# Minibinder mutations against a Spirochaetales nucleotidyltransferase domain-containing protein

The target is a nucleotidyltransferase domain-containing protein from Spirochaetales.

Target sequence: MNGSAYVDTEREQAYEALLRERVLSLCAGLPCTIYLFGSRARKQARRSSDFDIGIEGLDAQTFRRLKIALQDWLEESPIPHTIDVIDFSHADPVFVIHVKKDAIIWKKS

Starting binder: QQEEELEKEAAFILRLLRKLLKHYGMSAEEAVIFLVGYIPSDEIYEIFLSKFKLPPSIRRILERARELNFPQ

Backbone model:
Amino acid sequence: MNGSAYVDTEREQAYEALLRERVLSLCAGLPCTIYLFGSRARKQARRSSDFDIGIEGLDAQTFRRLKIALQDWLEESPIPHTIDVIDFSHADPVFVIHVKKDAIIWKKS
Amino acid sequence: QQEEELEKEAAFILRLLRKLLKHYGMSAEEAVIFLVGYIPSDEIYEIFLSKFKLPPSIRRILERARELNFPQ
């Protein structure tokens, strides 16, 4: 640690693993692709950075139900971060193409 | 804007404090010691202490930590 108030990488890795496990569980058996994107995918996250999750291949109603379930679970989890969950099937395609450049795939259809 | 970024940082720190106390079973002192690693500037301490309602014991420990890390 370089002596400032910055990310505990071991704890942050535990948060990411827990989140990934939950998202995969919620999406099990669904025909979707799940991405981690944004600063955490680029390894540029600050200690207060959100998790940015993209989901592709679901209808809008299924996506909304999963987003709500994930947000509710996060509130009861030990994770202090917020999440930003984006429906890649219905988002601006220019945005989706751009963020996919550095995204990490958590699940393929 | 810089003030908006600082407020987001302070809000994150508040969420972290709550998780440390609730889910990790930390005492107020243990939680604040951990939080020191997440508070990068005096401005964040000011926002945290001025905008959030804190139990007095936590407030006292945070004020001491502020003084030690950002002496006037």

Every structure and binding effect described here is a computational prediction, not a measurement.

## R15K

The first step replaces Arg15, in the binder's first helix, with lysine, and predicted affinity falls. The positive charge stays, but neither design settles into a reliable pose, so contacts cannot explain the loss. The starting binder remains the reference, the best design so far.

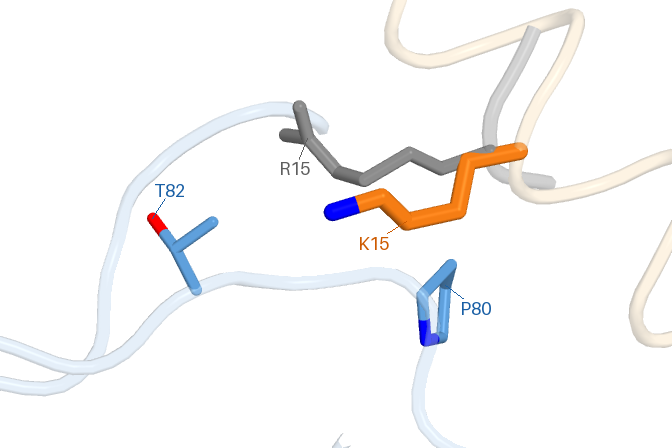
R15K near target Pro80 and Thr82, with the old side chain gray, the new one orange and target residues blue. Each close-up shows one of several predicted models, with close polar atoms joined by dashes; a bond that most other predictions lack is treated as absent in the text.

## P40L

Swapping Pro40 for leucine in a binder loop leaves predicted affinity about the same. Leucine allows more backbone freedom, but the binder's placement stays uncertain, and the mutation is not kept.

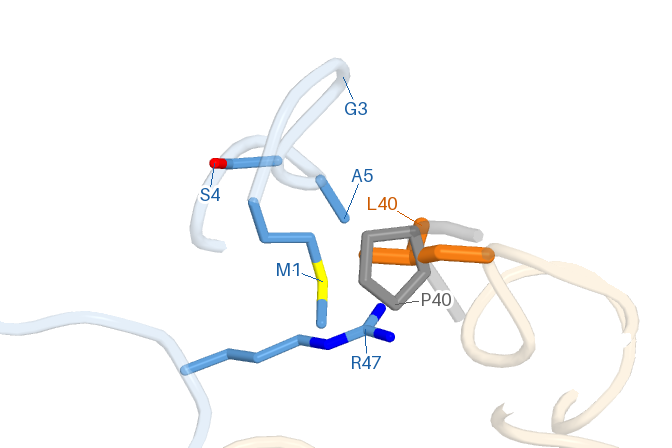
P40L with target Met1, Gly3, Ser4, Ala5 and Arg47.

## H23F

With phenylalanine in place of His23 in the first helix, predicted affinity rises. A credible pose now appears, with Phe23 lying against target Glu76, Ser77 and Pro78, where a helix gives way to a loop. Aromatic rings pair well with proline, and this less polar ring probably suits the surface better. H23F enters the reference.

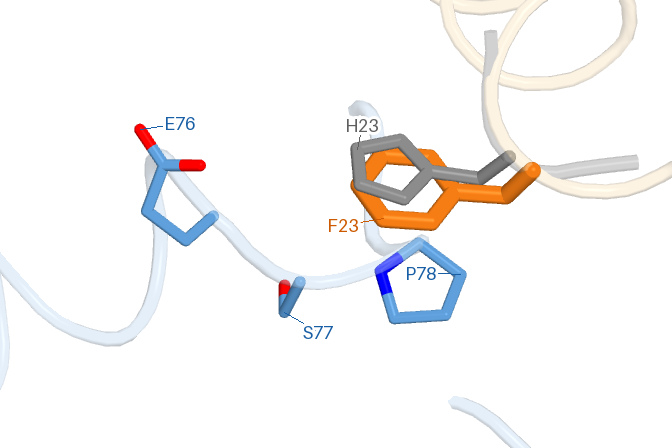
H23F beside target Glu76, Ser77 and Pro78.

## F23M

Changing the new Phe23 to methionine has a negative predicted effect. The model no longer places the binder reliably. Since methionine is also hydrophobic, the site seems to want a flat, nonpolar ring in particular, and Phe23 stays.

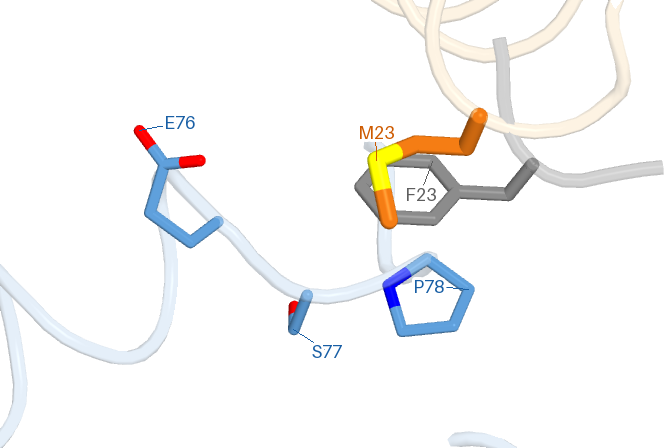
F23M beside target Glu76, Ser77 and Pro78.

## F12L

F12L, in the first helix, comes out behind in the prediction. Phe12 rests on target Arg47, Ser48, Pro80 and His81, bridging two loops. Leucine keeps these contacts except the one with Ser48, which instead forms a hydrogen bond with binder Glu5. The smaller side chain probably fills the site less well.

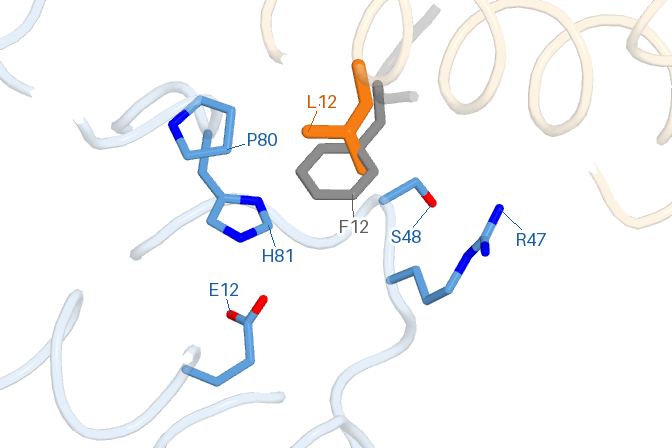
F12L with target Glu12, Arg47, Ser48, Pro80 and His81.

## L16I

Predicted affinity falls sharply when Leu16, a turn further along the helix, becomes isoleucine. Leucine sits against target Pro80, while the variant has no dependable pose. Isoleucine is the same size but branches closer to the backbone, which may spoil the fit or weaken the helix.

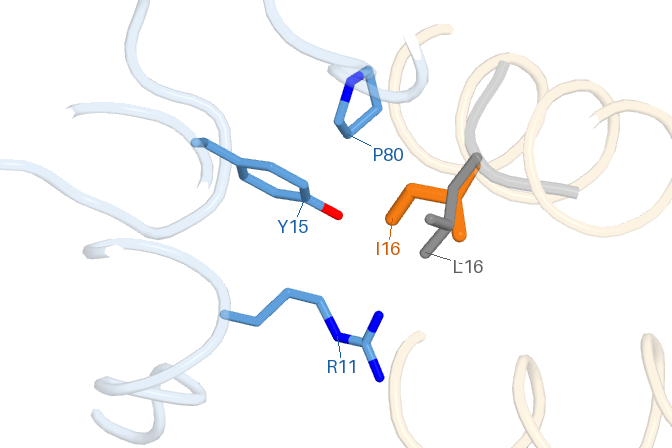
L16I with target Arg11, Tyr15 and Pro80.

## K19E

Reversing the charge in the first helix with K19E has a strongly negative predicted effect. Lys19 hydrogen-bonds to the backbone of target Leu74, Glu75 and Ser77 and lies along Pro78, Ile79 and Pro80. Its amine appears to cap the end of a target helix, where carbonyl oxygens favor a positive donor. Glutamate cannot do this, and the pose becomes uncertain.

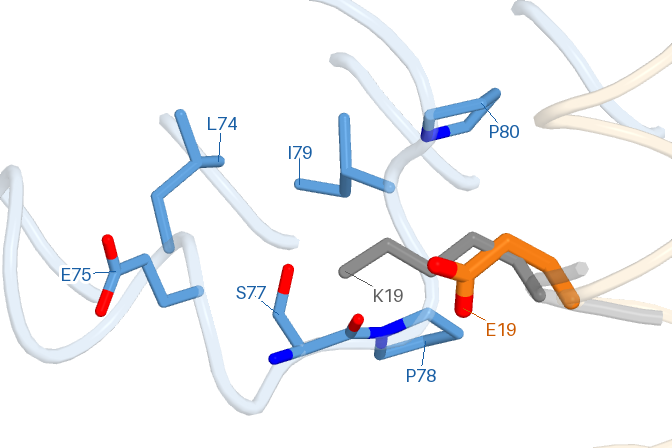
K19E with target Leu74, Glu75 and Ser77 through Pro80.

## R15P

Proline in place of Arg15 comes out far behind in the prediction. In the reference, arginine hydrogen-bonds to the backbone of target Pro80; with proline, no clear binding mode emerges. Proline cannot donate that bond and likely disrupts the helix carrying binder Phe12, Leu16 and Lys19.

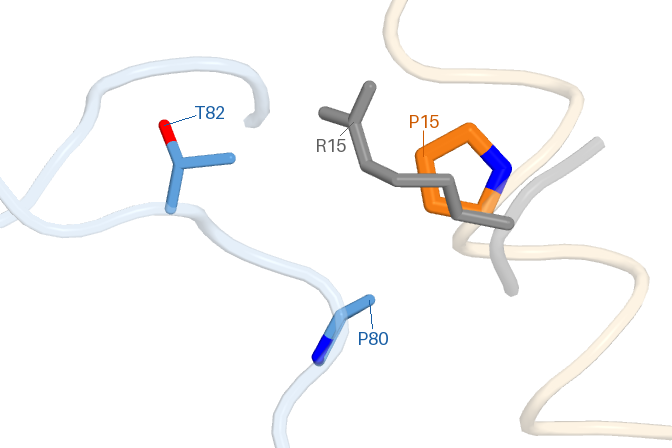
R15P near target Pro80 and Thr82.

## F34V

The predicted effect of shrinking Phe34 to valine, in the second helix, is positive. Phenylalanine only grazes target Arg11, whereas valine sits against it, and binder Tyr38 gains packing with target Arg11 and Glu12 and a hydrogen bond to Glu12. Target Arg47 loses its salt bridge to binder Glu9, its contact with Phe12 and its backbone hydrogen bond with Tyr38.

The smaller residue may let the second helix settle against the target's Arg11 helix, outweighing those losses. F34V joins H23F in the reference.

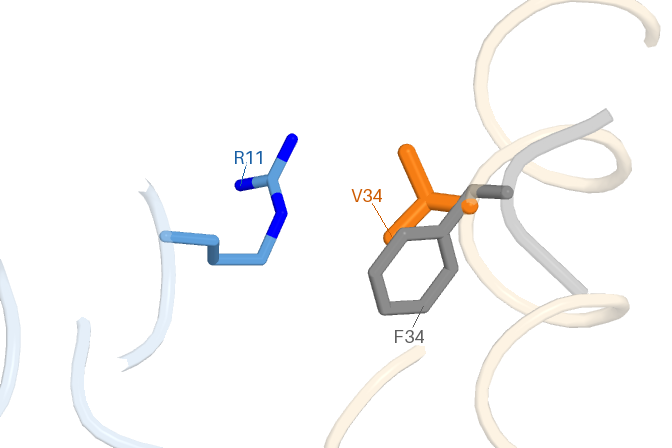
F34V near target Arg11, with the old binder laid onto the new pose.

## Y38L

Replacing Tyr38 in the second helix with leucine makes predicted affinity fall steeply. Tyrosine touches target Arg11, Glu12 and Arg47 and hydrogen-bonds to Glu12; leucine makes only a backbone hydrogen bond to Arg47. Binder Glu9 and Phe12 regain Arg47, but Val34 leaves target Arg11 and Gly37 loses its backbone bond to Arg47. Tyrosine's ring and hydroxyl seem to hold this helix in position.

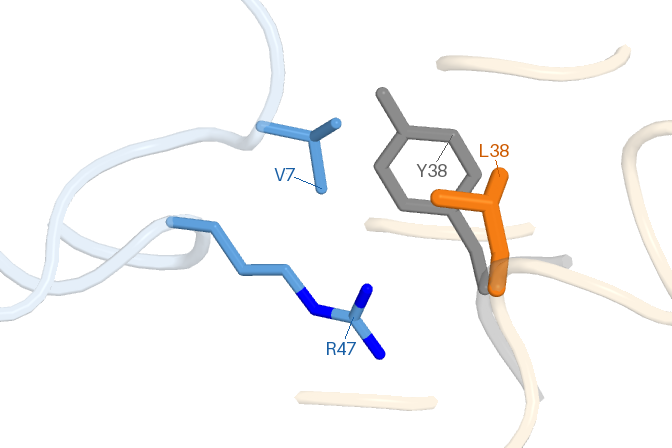
Y38L with target Val7 and Arg47, the old binder laid onto the new pose.

## Y38E

Glutamate at the same position, Y38E, also comes out far behind in the prediction. It forms a salt bridge with target Arg47 but sits near the like-charged Asp8 and gives up tyrosine's contacts with Arg11 and Glu12. Binder Val34 again leaves Arg11. The salt bridge and small packing gains in the first helix apparently cannot replace tyrosine's hold.

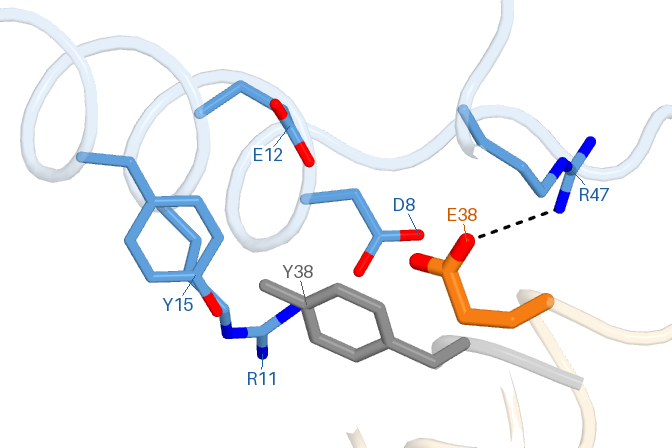
Y38E with target Asp8, Arg11, Glu12, Tyr15 and Arg47.

## K19S

When Lys19 is shortened to serine, predicted affinity falls. Serine hydrogen-bonds to the backbone of target Pro78 but seems too short to reach the helix end or cover the loop. Elsewhere, binder Arg15 and Leu20 gain some packing, while Glu5 loses a salt bridge to target Arg46 and Tyr38 slips off Arg11.

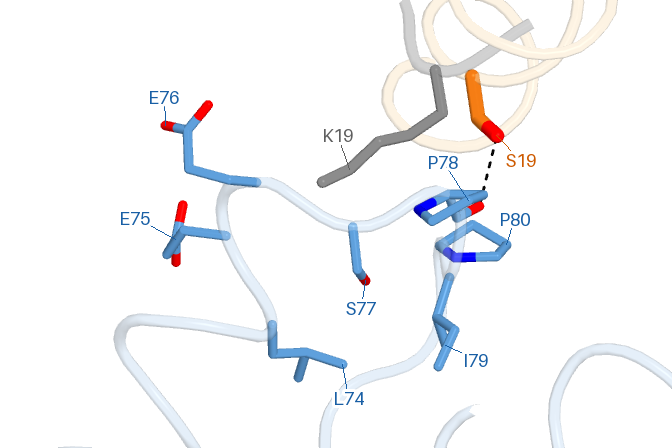
K19S with target Leu74 through Pro80.

## K19R

The conservative mutation K19R has a negative predicted effect. Arginine keeps the packing along target Pro78 to Pro80 and the backbone bonds to Glu75 and Ser77, but trades the Leu74 bond for one to Ile79. Charge alone seems insufficient: lysine's compact amine may fit the helix end better than a broad guanidinium group.

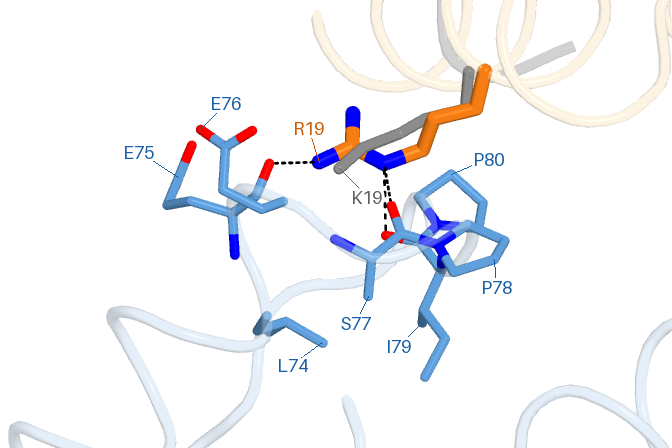
K19R with target Leu74 through Pro80.

## Y38K

Putting lysine in place of Tyr38 sends predicted affinity far down. The variant has no trustworthy pose to inspect. Lysine could in principle pair with target Glu12, but it lacks a ring and would bring positive charge near Arg11 and Arg47.

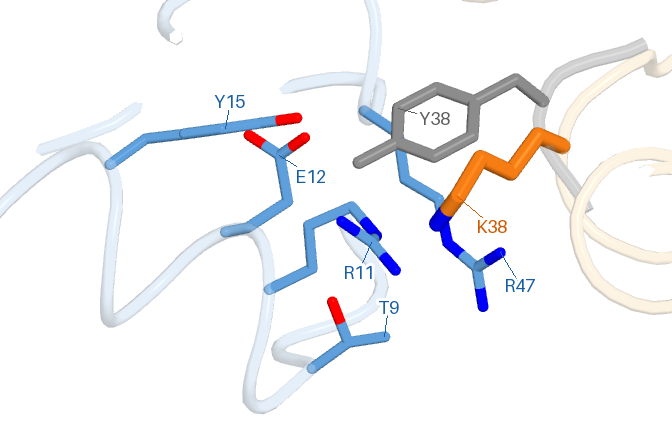
Y38K laid onto the earlier design's pose, with target Thr9, Arg11, Glu12, Tyr15 and Arg47.

## L16Y

Enlarging Leu16 to tyrosine has a large negative predicted effect. Tyrosine still touches target Pro80, adds packing with Tyr15, and hydrogen-bonds to Arg11 and Tyr15. However, binder Val34 and Tyr38 both lose their packing on target Arg11, and Glu5 loses its salt bridge to Arg46. The bulky ring may gain its own contacts by displacing the second helix.

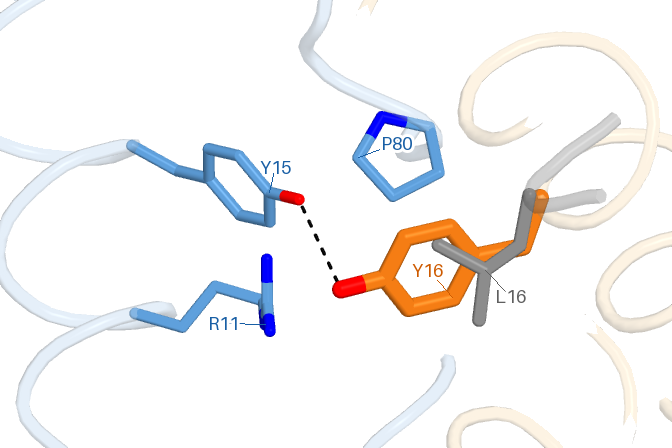
L16Y with target Arg11, Tyr15 and Pro80.

## F12Y

Adding a hydroxyl to Phe12 with F12Y leaves the design far behind in the prediction. The ring keeps its contacts with target Ser48, Pro80 and His81 and adds Arg47, which also gains a backbone bond with binder Tyr38. Yet binder Tyr24 leaves target Pro78, and Val34 and Tyr38 leave Arg11. The hydroxyl finds no hydrogen-bond partner on the target and may push the binder out of position.

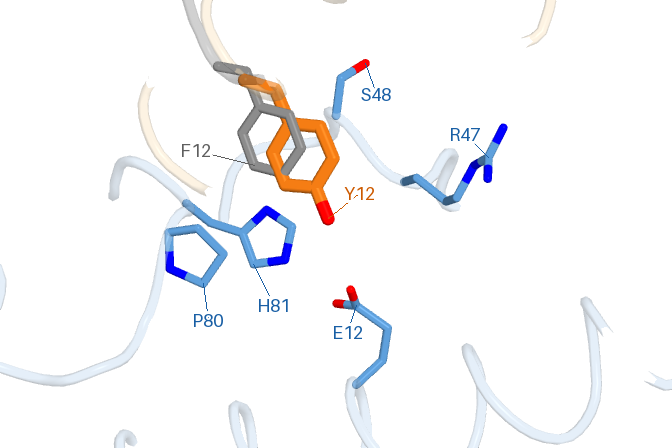
F12Y with target Glu12, Arg47, Ser48, Pro80 and His81.

## K19Y

Predicted affinity falls a long way with tyrosine in place of Lys19. The binder can no longer be placed with confidence. An uncharged, rigid ring is presumably a poor substitute for a slender chain that delivers an amine to the target backbone.

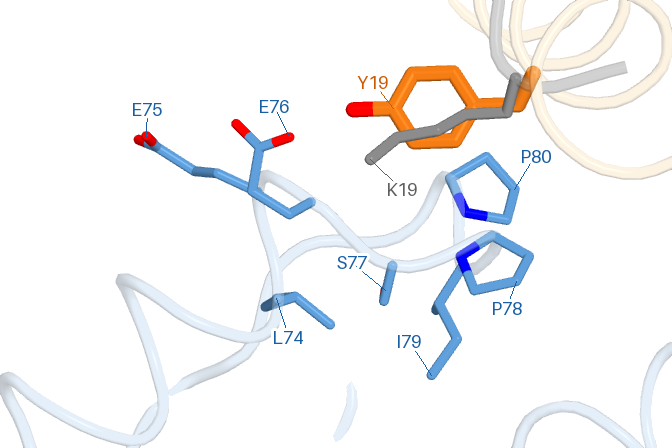
K19Y with target Leu74 through Pro80.

## F12N

Exchanging Phe12 for asparagine has a strongly negative predicted effect. No well-defined pose remains. A small polar amide probably cannot cover target Ser48, Pro80 and His81 as the ring does.

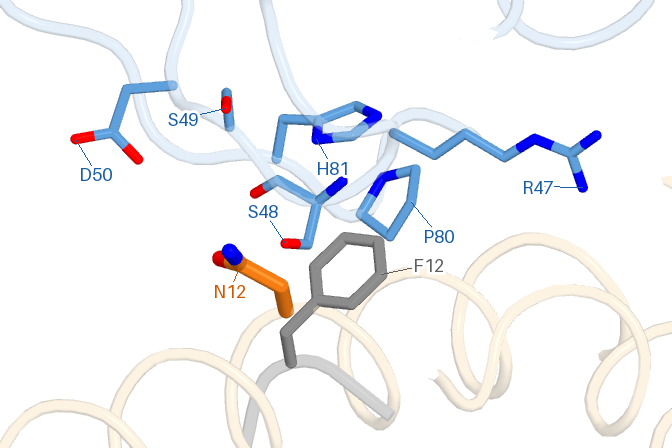
F12N laid onto the earlier design's pose, with target Arg47 through Asp50, Pro80 and His81.

## Y24E

Y24E, in the first helix, comes out ahead in the prediction. Tyrosine leans on target Pro78, whereas glutamate forms a salt bridge with target Arg11, already held by binder Val34 and Tyr38. Salt bridges from binder Glu5 to target Arg46 and from binder Lys22 to target Glu76 disappear, which suggests that pairing with Arg11 is worth more. Y24E is kept.

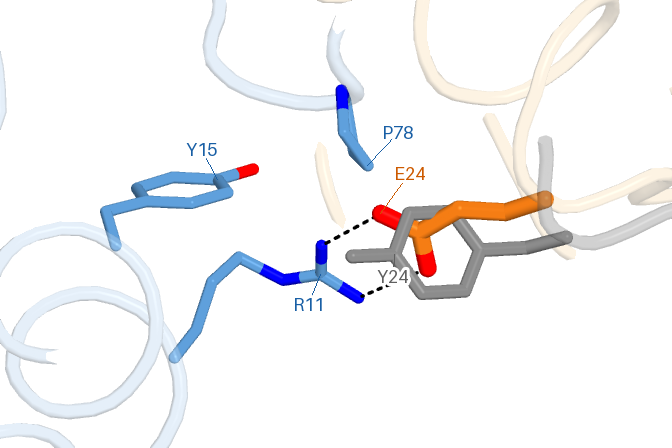
Y24E with target Arg11, Tyr15 and Pro78.

## The final design

The best design carries H23F, F34V and Y24E. It comes out far ahead of the start in the prediction, and its modelled interface is confident.

Final binder: QQEEELEKEAAFILRLLRKLLKFEGMSAEEAVIVLVGYIPSDEIYEIFLSKFKLPPSIRRILERARELNFPQ

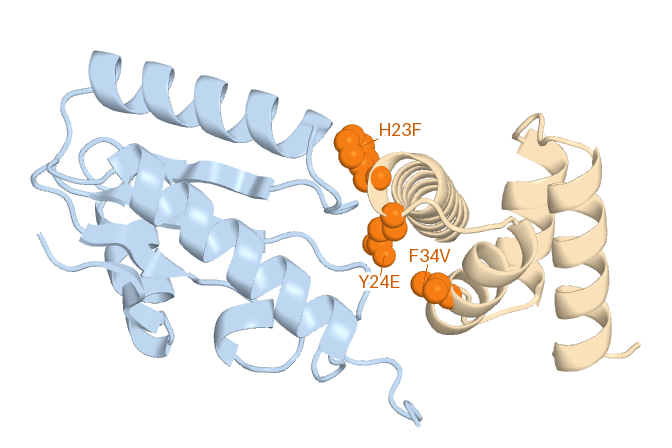
The final complex, with the target pale blue, the binder pale orange and side chains that differ from the start as orange spheres.

## What this target wants

The predictions favor a first helix laid along the target's Leu74 to His81 stretch. Binder position 19 wants lysine, to cap the target helix and lie along the following loop. Positions 12 and 23 want phenylalanine, against target Pro80 and His81 and against Pro78, respectively. Position 16 prefers leucine on target Pro80, and position 15 arginine, which bonds to that proline's backbone.

A second patch centers on target Arg11. Here the predictions favor glutamate at binder position 24, a compact valine at 34, and tyrosine at 38, which also hydrogen-bonds to target Glu12. Binder Glu9 and the Gly37 backbone add hydrogen bonds to target Ser48 and Arg47, though neither position is tested.

The predictions argue against proline within the first helix, extra bulk at binder positions 12, 16 and 34, and removing the rings at 12, 23 and 38. Even close substitutes at 12, 15, 16 and 19 lower predicted affinity. New contacts tend not to pay when they pull the second helix away from target Arg11.